Scientist: A phenylalanine sits beside a tryptophan on one strand of this site, on a fascin domain-containing protein from Catellatospora.

The target sequence is: MDPFAILQTGVGGGTWLAAGTNRDLTIHNRSGHAIFVALCSGGDSYSAGWAFIPDGGGRAVAIAATGSGEVCLFARTADGRWSFGGSEKFYVAQPWGDSVQQGSTFRIKNARTQRPSLLAGAGELRVVGGVAITMTRDTYFQVT

The starting minibinder, 64 residues long, is: MRILFRNGLDVAGREVVLSAIIDSDASGEVTIRVRFRGATPAEERRLRRAFIRQVRNNWGYREN

Predicted complex (target, then binder):
Amino acid sequence: MDPFAILQTGVGGGTWLAAGTNRDLTIHNRSGHAIFVALCSGGDSYSAGWAFIPDGGGRAVAIAATGSGEVCLFARTADGRWSFGGSEKFYVAQPWGDSVQQGSTFRIKNARTQRPSLLAGAGELRVVGGVAITMTRDTYFQVT
Amino acid sequence: MRILFRNGLDVAGREVVLSAIIDSDASGEVTIRVRFRGATPAEERRLRRAFIRQVRNNWGYREN
């Protein structure tokens, strides 16, 4: 399994496989900063990141159908000076030194529990707060 | 800060499209403008209240 499947750009190429249809989460970044995005599924508490989106750029991520359709989203700048999130806690892995750079990756099982398991990637496990989005259909999100 | 958000919902077997503009200022005050396409007036009132509550309670920007 590709540890970045949930975050691959991916018109049809995203391979977070569940039986059934995928839904696209499209993220456009117009914030003036490069951002890094982490996602967590609601059902399996599986989190993955970091998806790099330069200022002026965008990504489409194929989200596998889950029972609830819920996805939690957290985004930050490389140095962490800006972040966007919400109240839904989940684990991510950050490189030592609190900076996230392009190529910094992780995949975590049980990311919404007290016993998360780092399945791929490296770094220190930390809790972030995500925005819960119910994805019964495609979703578009732009930060400016 | 501004978020543009569009989300397709299944309501009574039909697609309802939620579109929102969410602004926050330096003090953290949040302004939410939301429209619905495909909803009845009663559905729109219910969905609007729920969405506004969710954003105010669960969404946030931070400068650290």

Colleague: Every structure and binding outcome here is computed, and none is measured.

Scientist: Where does the binder mutant p.Phe5His stand against the starting design?

Colleague: Far behind in predicted binding. Phe5, on the binder's first strand, rests against target Ile133, Thr139 and Phe141. With histidine, no reliable bound arrangement emerges, probably because a smaller, polar ring suits this largely hydrophobic patch poorly.

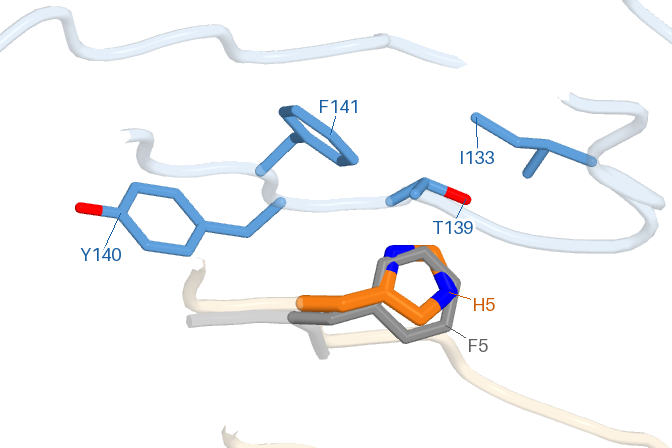
The change p.Phe5His on the earlier pose, with the old side chain gray, the new one orange, and target Ile133, Thr139 and Phe141 blue. In every panel, a dashed line is a polar contact in that particular model; only those that persist from model to model count as bonds in the text.

Scientist: Verdict on p.Phe5Val?

Colleague: Predicted to be severely detrimental, with the binder's placement again uncertain. Valine is hydrophobic but short, so reaching that patch appears to take size too.

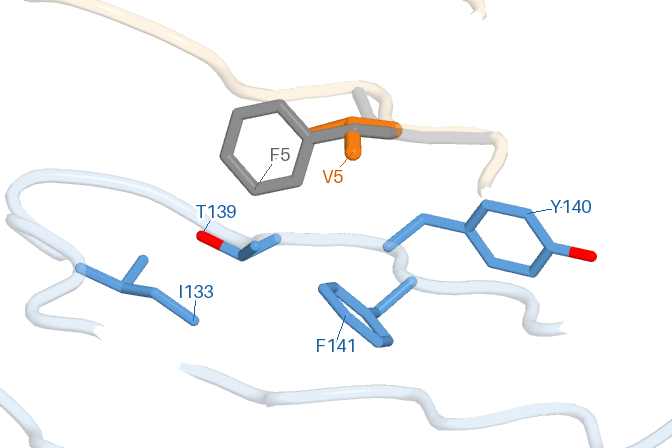
The change p.Phe5Val on the earlier pose, with target Ile133 and Phe141.

Scientist: Up, down or flat for p.Gly60Ser?

Colleague: Predicted binding goes up, making this the running best. Either residue in this binder loop forms a backbone hydrogen bond with target Gly85, and binder Asn58 now also packs against target Ser87. Serine may steady the loop by being less flexible than glycine.

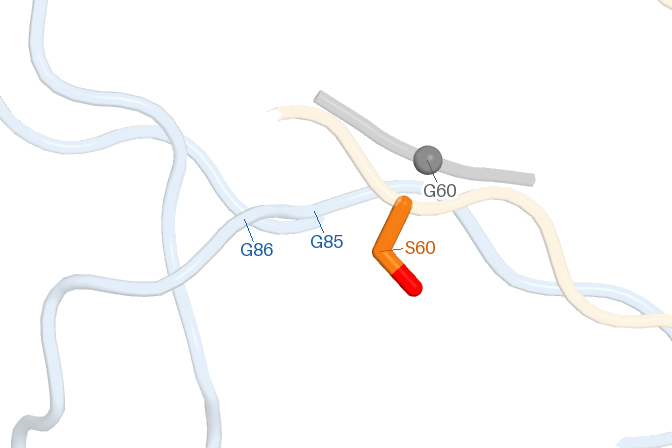
The change p.Gly60Ser beside target Gly85 and Gly86.

Scientist: True or false: p.Ile3Thr binds less well than the running best.

Colleague: True, and the predicted loss is large. Ile3, on the binder's first strand, lies against target Phe141 and Val143, while the mutant has no dependable pose. Threonine keeps the branching, but likely fills too little space and puts a hydroxyl among nonpolar groups.

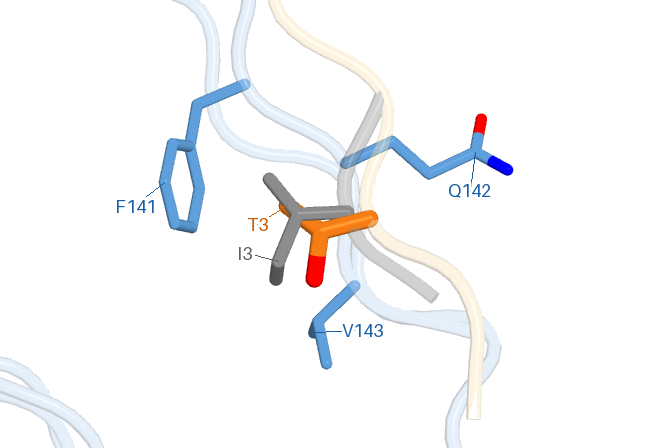
The change p.Ile3Thr on the earlier pose, with target Phe141 and Val143.

Scientist: Any binding benefit from p.Leu9Lys/p.Glu15Leu/p.Gln54Met?

Colleague: None, it's a predicted liability. Binder position 9 only grazes the target either way. On the second strand, Leu15 keeps glutamate's contact with target Arg137 and adds target Trp16, while binder Leu4 and Arg6 reach target Leu7. In the binder's helix, however, Met54 loses glutamine's hydrogen bond to the backbone of target Ala132. That may outweigh the gains, but no change is isolated.

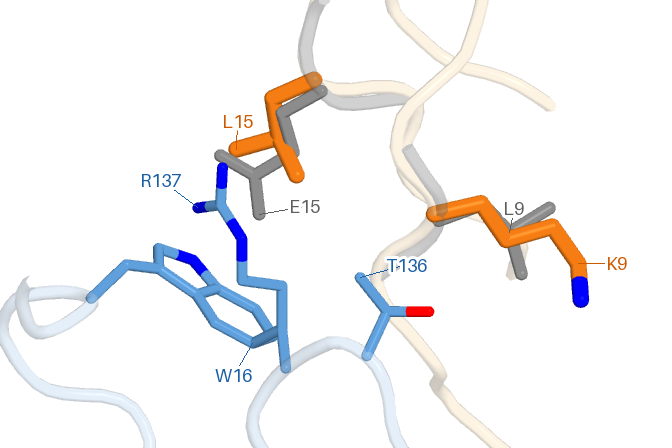
The changes p.Leu9Lys/p.Glu15Leu, with the old binder laid onto the new pose, near target Trp16, Thr136 and Arg137.

Scientist: Where does p.Val30Pro/p.Tyr61Phe/p.Glu63Leu stand?

Colleague: Ahead in the predictions, so all three carry forward. On the binder's fourth strand, Tyr61 and Glu63 merely brush the target, whereas Phe61 meets target Phe84 and Leu63 meets target Trp82. Binder position 30 has no lasting contact either way, and binder Met1 loses touch with target Val143. Nonpolar side chains plausibly suit the aromatic surface, though the credit belongs to the set.

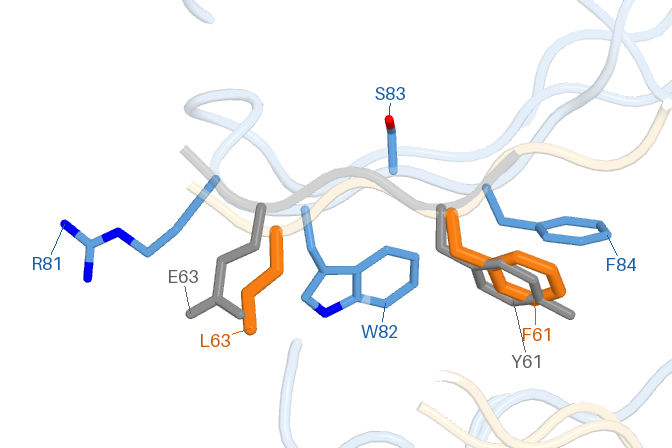
The changes p.Tyr61Phe/p.Glu63Leu with target Trp82 and Phe84.

Scientist: Your verdict on p.Gly8Thr?

Colleague: Neutral, as modelled. Threonine preserves this first-strand position's backbone hydrogen bonds with target Thr136 and Asp138. It also leans on target Arg137, to no evident advantage.

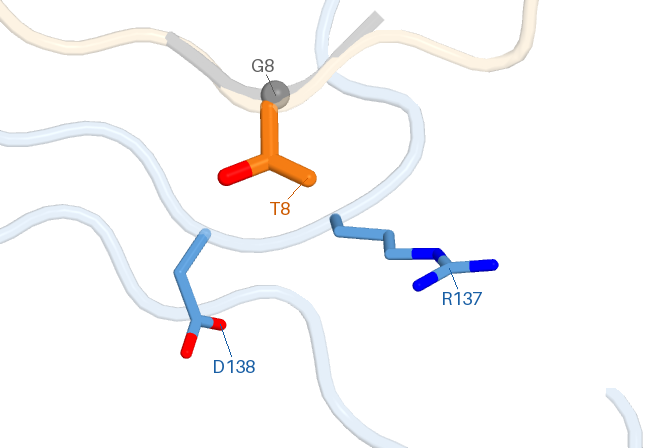
The change p.Gly8Thr beside target Arg137 and Asp138.

Scientist: Does p.Asn58Arg send binding up or down, or leave it flat?

Colleague: Flat, by prediction. Arginine keeps this helix position's hydrogen bonds with target Ser87 and adds a salt bridge to target Glu88, while binder Arg2 gains contact with target Thr144. The cost of taking water from the charges may cancel their attraction.

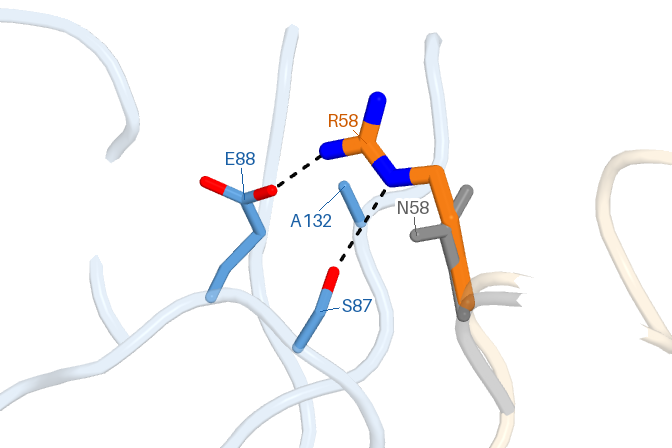
The change p.Asn58Arg with target Ser87 and Glu88.

Scientist: True or false: p.Asn7Gln weakens binding.

Colleague: False, it's expected to bind about as well. Both amides hydrogen-bond from the first strand to target Thr139. The longer glutamine also reaches the backbone of target Thr134, but binder Gly8 loses its bond to target Thr136, perhaps an even trade.

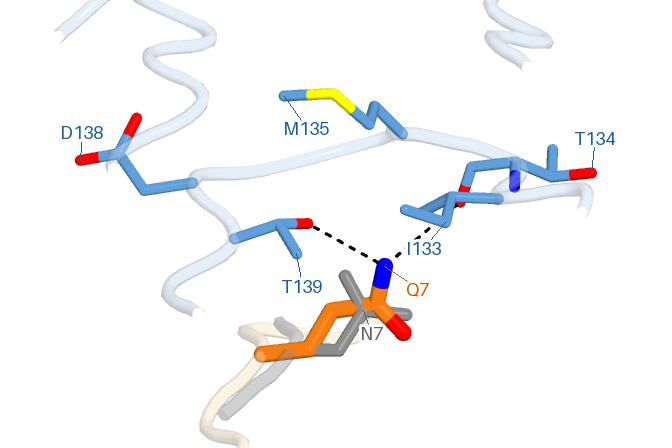
The change p.Asn7Gln near target Thr134 and Thr139.

Scientist: Is there any benefit from p.Ser24Phe?

Colleague: Yes, a predicted benefit, and it joins the running best. Ser24, on the binder's second strand, has no persistent target contact, but phenylalanine reaches target Phe84. Binder Phe61 switches from that ring to target Trp82, and binder Met1 regains target Val143. The added ring seems to fill out a hydrophobic cluster.

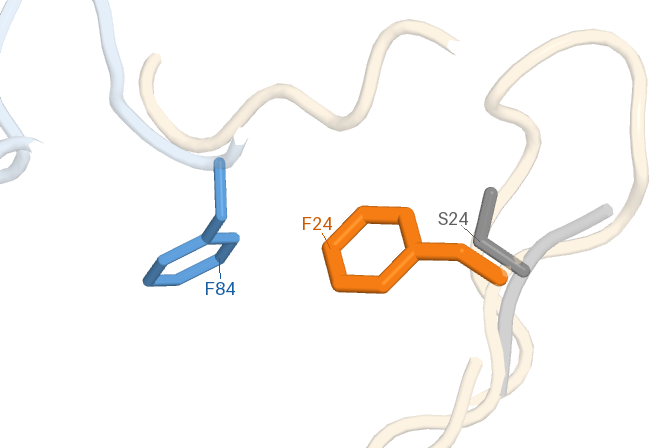
The change p.Ser24Phe beside target Phe84.

Scientist: How does p.Leu4Tyr compare with the running best?

Colleague: Level in predicted binding. Both residues lie against target Gln142 and pair with its backbone, a strand-to-strand bond that needs no particular side chain.

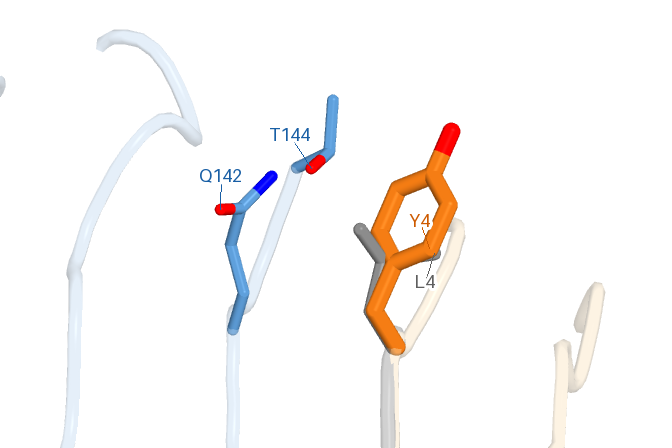
The change p.Leu4Tyr with target Gln142 and Thr144.

Scientist: Verdict on p.Met1Val/p.Ile3Arg/p.Arg6Pro?

Colleague: Strongly detrimental in the predictions, with no trustworthy complex. In the running best, binder Met1 touches target Trp82, Phe84 and Val143, binder Ile3 touches target Phe84, Phe141 and Val143, and binder Arg6 pairs backbones with target Tyr140. Valine shortens the reach, arginine brings charge into a nonpolar patch, and proline lacks the backbone hydrogen used in strand pairing. Any of these could contribute.

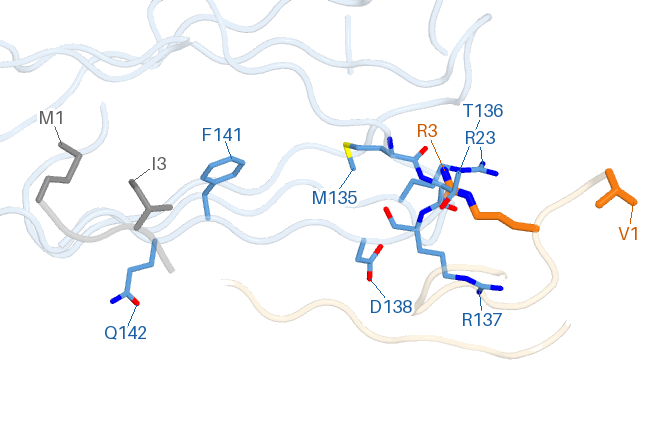
The changes p.Met1Val/p.Ile3Arg on the earlier pose, with target residues including Phe141 and Gln142.

Scientist: Up, down or flat with p.Arg6His/p.Asn7Phe/p.Arg62Leu?

Colleague: Predicted binding is sharply down, and the binder can't be placed reliably. Before the changes, binder Arg6 lies along target Tyr140, binder Asn7 hydrogen-bonds to target Thr134 and Thr139, and binder Arg62 pairs backbones with target Ser83. A bulky phenylalanine cannot replace the amide's bonds, which is one possible cause, but the effects can't be separated.

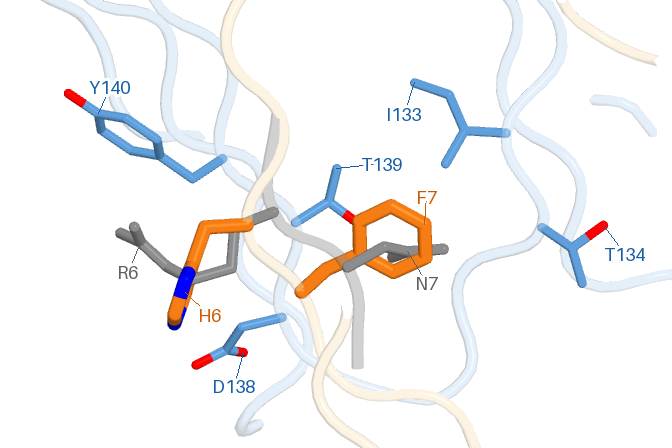
The changes p.Arg6His/p.Asn7Phe on the earlier pose, with target Thr134, Thr139 and Tyr140.

Scientist: True or false: p.Leu4Asp falls short of the running best.

Colleague: False, computed binding is about equal. Aspartate gives up the packing against target Gln142 but retains the backbone bond, suggesting that the main chain matters most here.

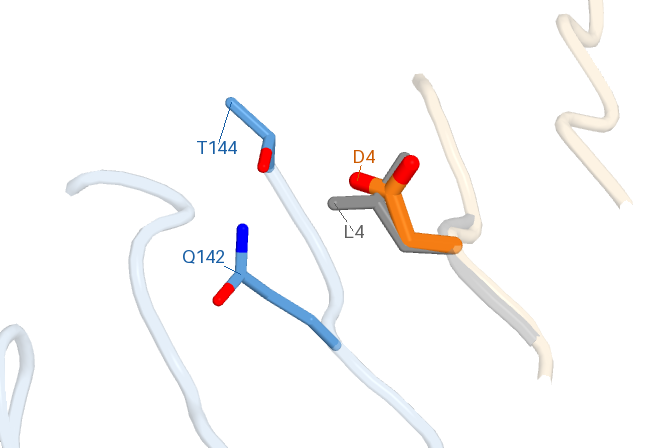
The change p.Leu4Asp with target Gln142 and Thr144.

Scientist: Any benefit from p.Asn7Gln now that the binder has Phe24?

Colleague: No predicted benefit, and no harm. Asparagine already bonds to target Thr134 and Thr139 here, as does glutamine. Binder Phe5 loses target Ile133 and binder Gly8 loses target Thr136, without apparent cost.

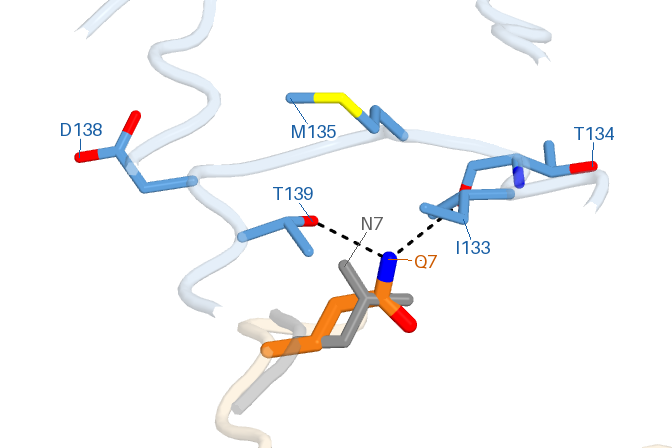
The change p.Asn7Gln among target Ile133, Thr134 and Thr139.

Scientist: Where does p.Asn64Gln stand?

Colleague: Level with the running best, as modelled. The binder's last residue keeps its packing and backbone bond with target Arg81, while its hydrogen bond to target Gly80 gives way to simple contact. That bond seems dispensable.

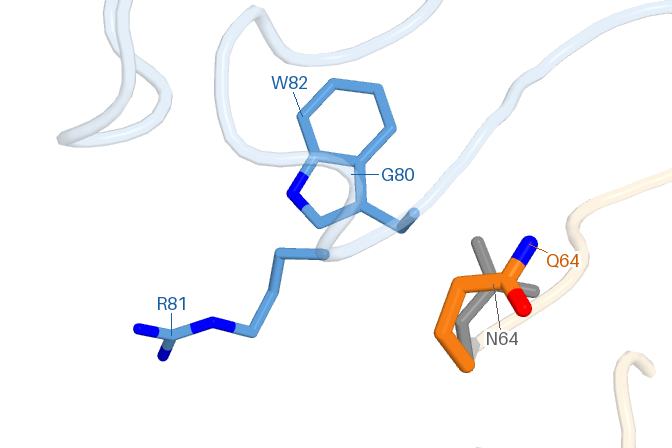
The change p.Asn64Gln beside target Gly80 and Arg81.

Scientist: What's the verdict on p.Arg2Lys/p.Gln54Arg/p.Trp59Ile?

Colleague: Detrimental to predicted binding. Binder positions 2 and 54 keep their bonds to the backbones of target Thr144 and Ala132, respectively. In the binder's loop, Ile59 still touches target Phe84 and Val131 but misses Phe141, which tryptophan reaches. Binder Phe5 also loses that ring, and binder Gly8 loses its bond with target Asp138. The smaller residue at 59 is a plausible cause, though it isn't changed alone.

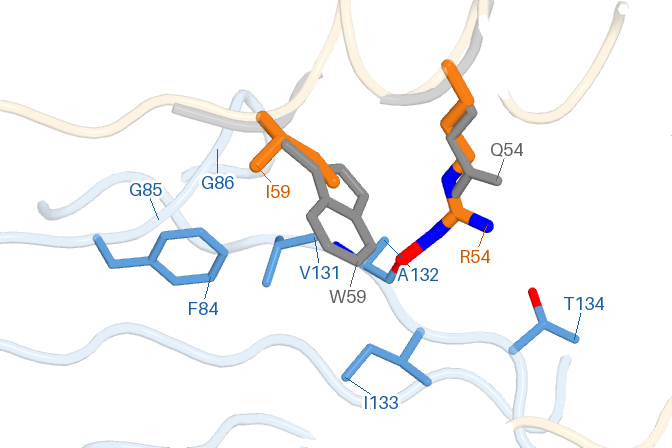
The changes p.Gln54Arg/p.Trp59Ile with target Phe84, Val131 and Ala132.

Scientist: And p.Met1Arg: up, down or flat?

Colleague: Far down, by prediction. Methionine nestles against target Trp82, Phe84 and Val143, whereas arginine finds no stable contact. The binder shifts, and its Phe5 and Trp59 both leave target Phe141. This hydrophobic cluster probably accommodates a charge poorly.

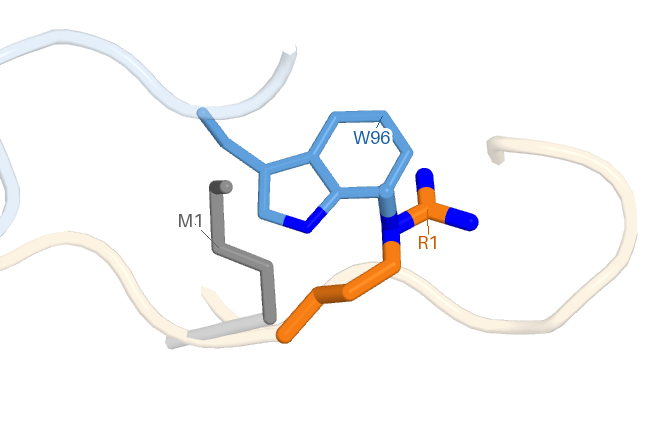
The change p.Met1Arg, with the old binder laid onto the new pose and target Trp96 drawn.

Scientist: True or false: p.Gly8Thr weakens the present running best.

Colleague: False, expected binding is much the same. The backbone bonds to target Thr136 and Asp138 persist. Threonine gains contact with target Arg137, while binder Asp10 loses its salt bridge to that residue and binder Glu15 its packing, so the effects may offset each other.

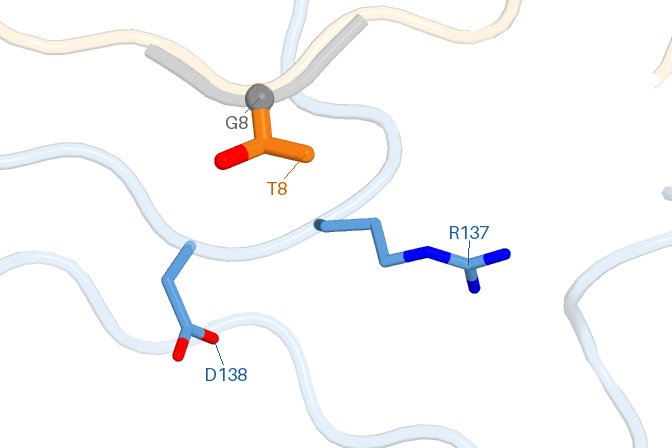
The change p.Gly8Thr near target Arg137 and Asp138.

Scientist: Which design is best overall?

Colleague: The one carrying p.Ser24Phe/p.Val30Pro/p.Gly60Ser/p.Tyr61Phe/p.Glu63Leu. It is predicted to bind far better than the start, with a confidently modelled interface.

Its sequence is: MRILFRNGLDVAGREVVLSAIIDFDASGEPTIRVRFRGATPAEERRLRRAFIRQVRNNWSFRLN

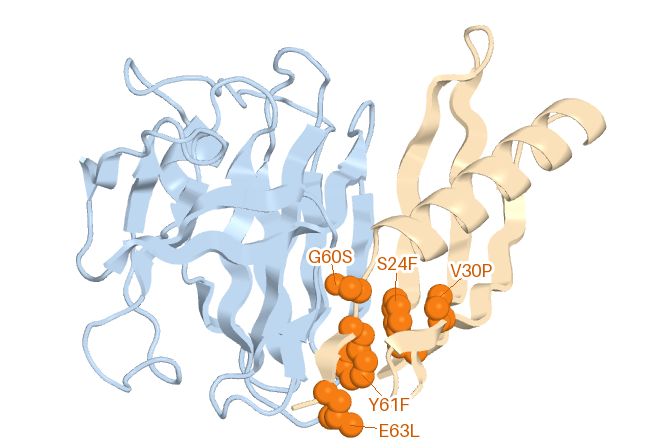
The whole final complex, with the target pale blue, the binder pale orange, and side chains that differ from the start as orange spheres.

Scientist: So what does this target want from a binder?

Colleague: The predictions favor backbone pairing along target Asp138 to Thr144 and Arg81 to Ser87, together with hydrophobic cover for target Trp82, Phe84, Phe141 and Val143. On the binder, that means nonpolar Met1 and Ile3 and large rings at Phe5 and Phe24. Trp59 and Phe61 fit the pattern, though their evidence comes from combined changes. Serine is favored over glycine at binder position 60, either amide serves at 7 and 64, and positions 4, 8 and 58 have some latitude.

The predictions disfavor charge at binder position 1 and smaller or more polar side chains at 3 and 5. Less certainly, they argue against proline in the pairing strand, a bulky ring at 7, and losing the hydrogen bond from 54. Extra contacts with the target's charged loop residues bring no predicted gain on their own.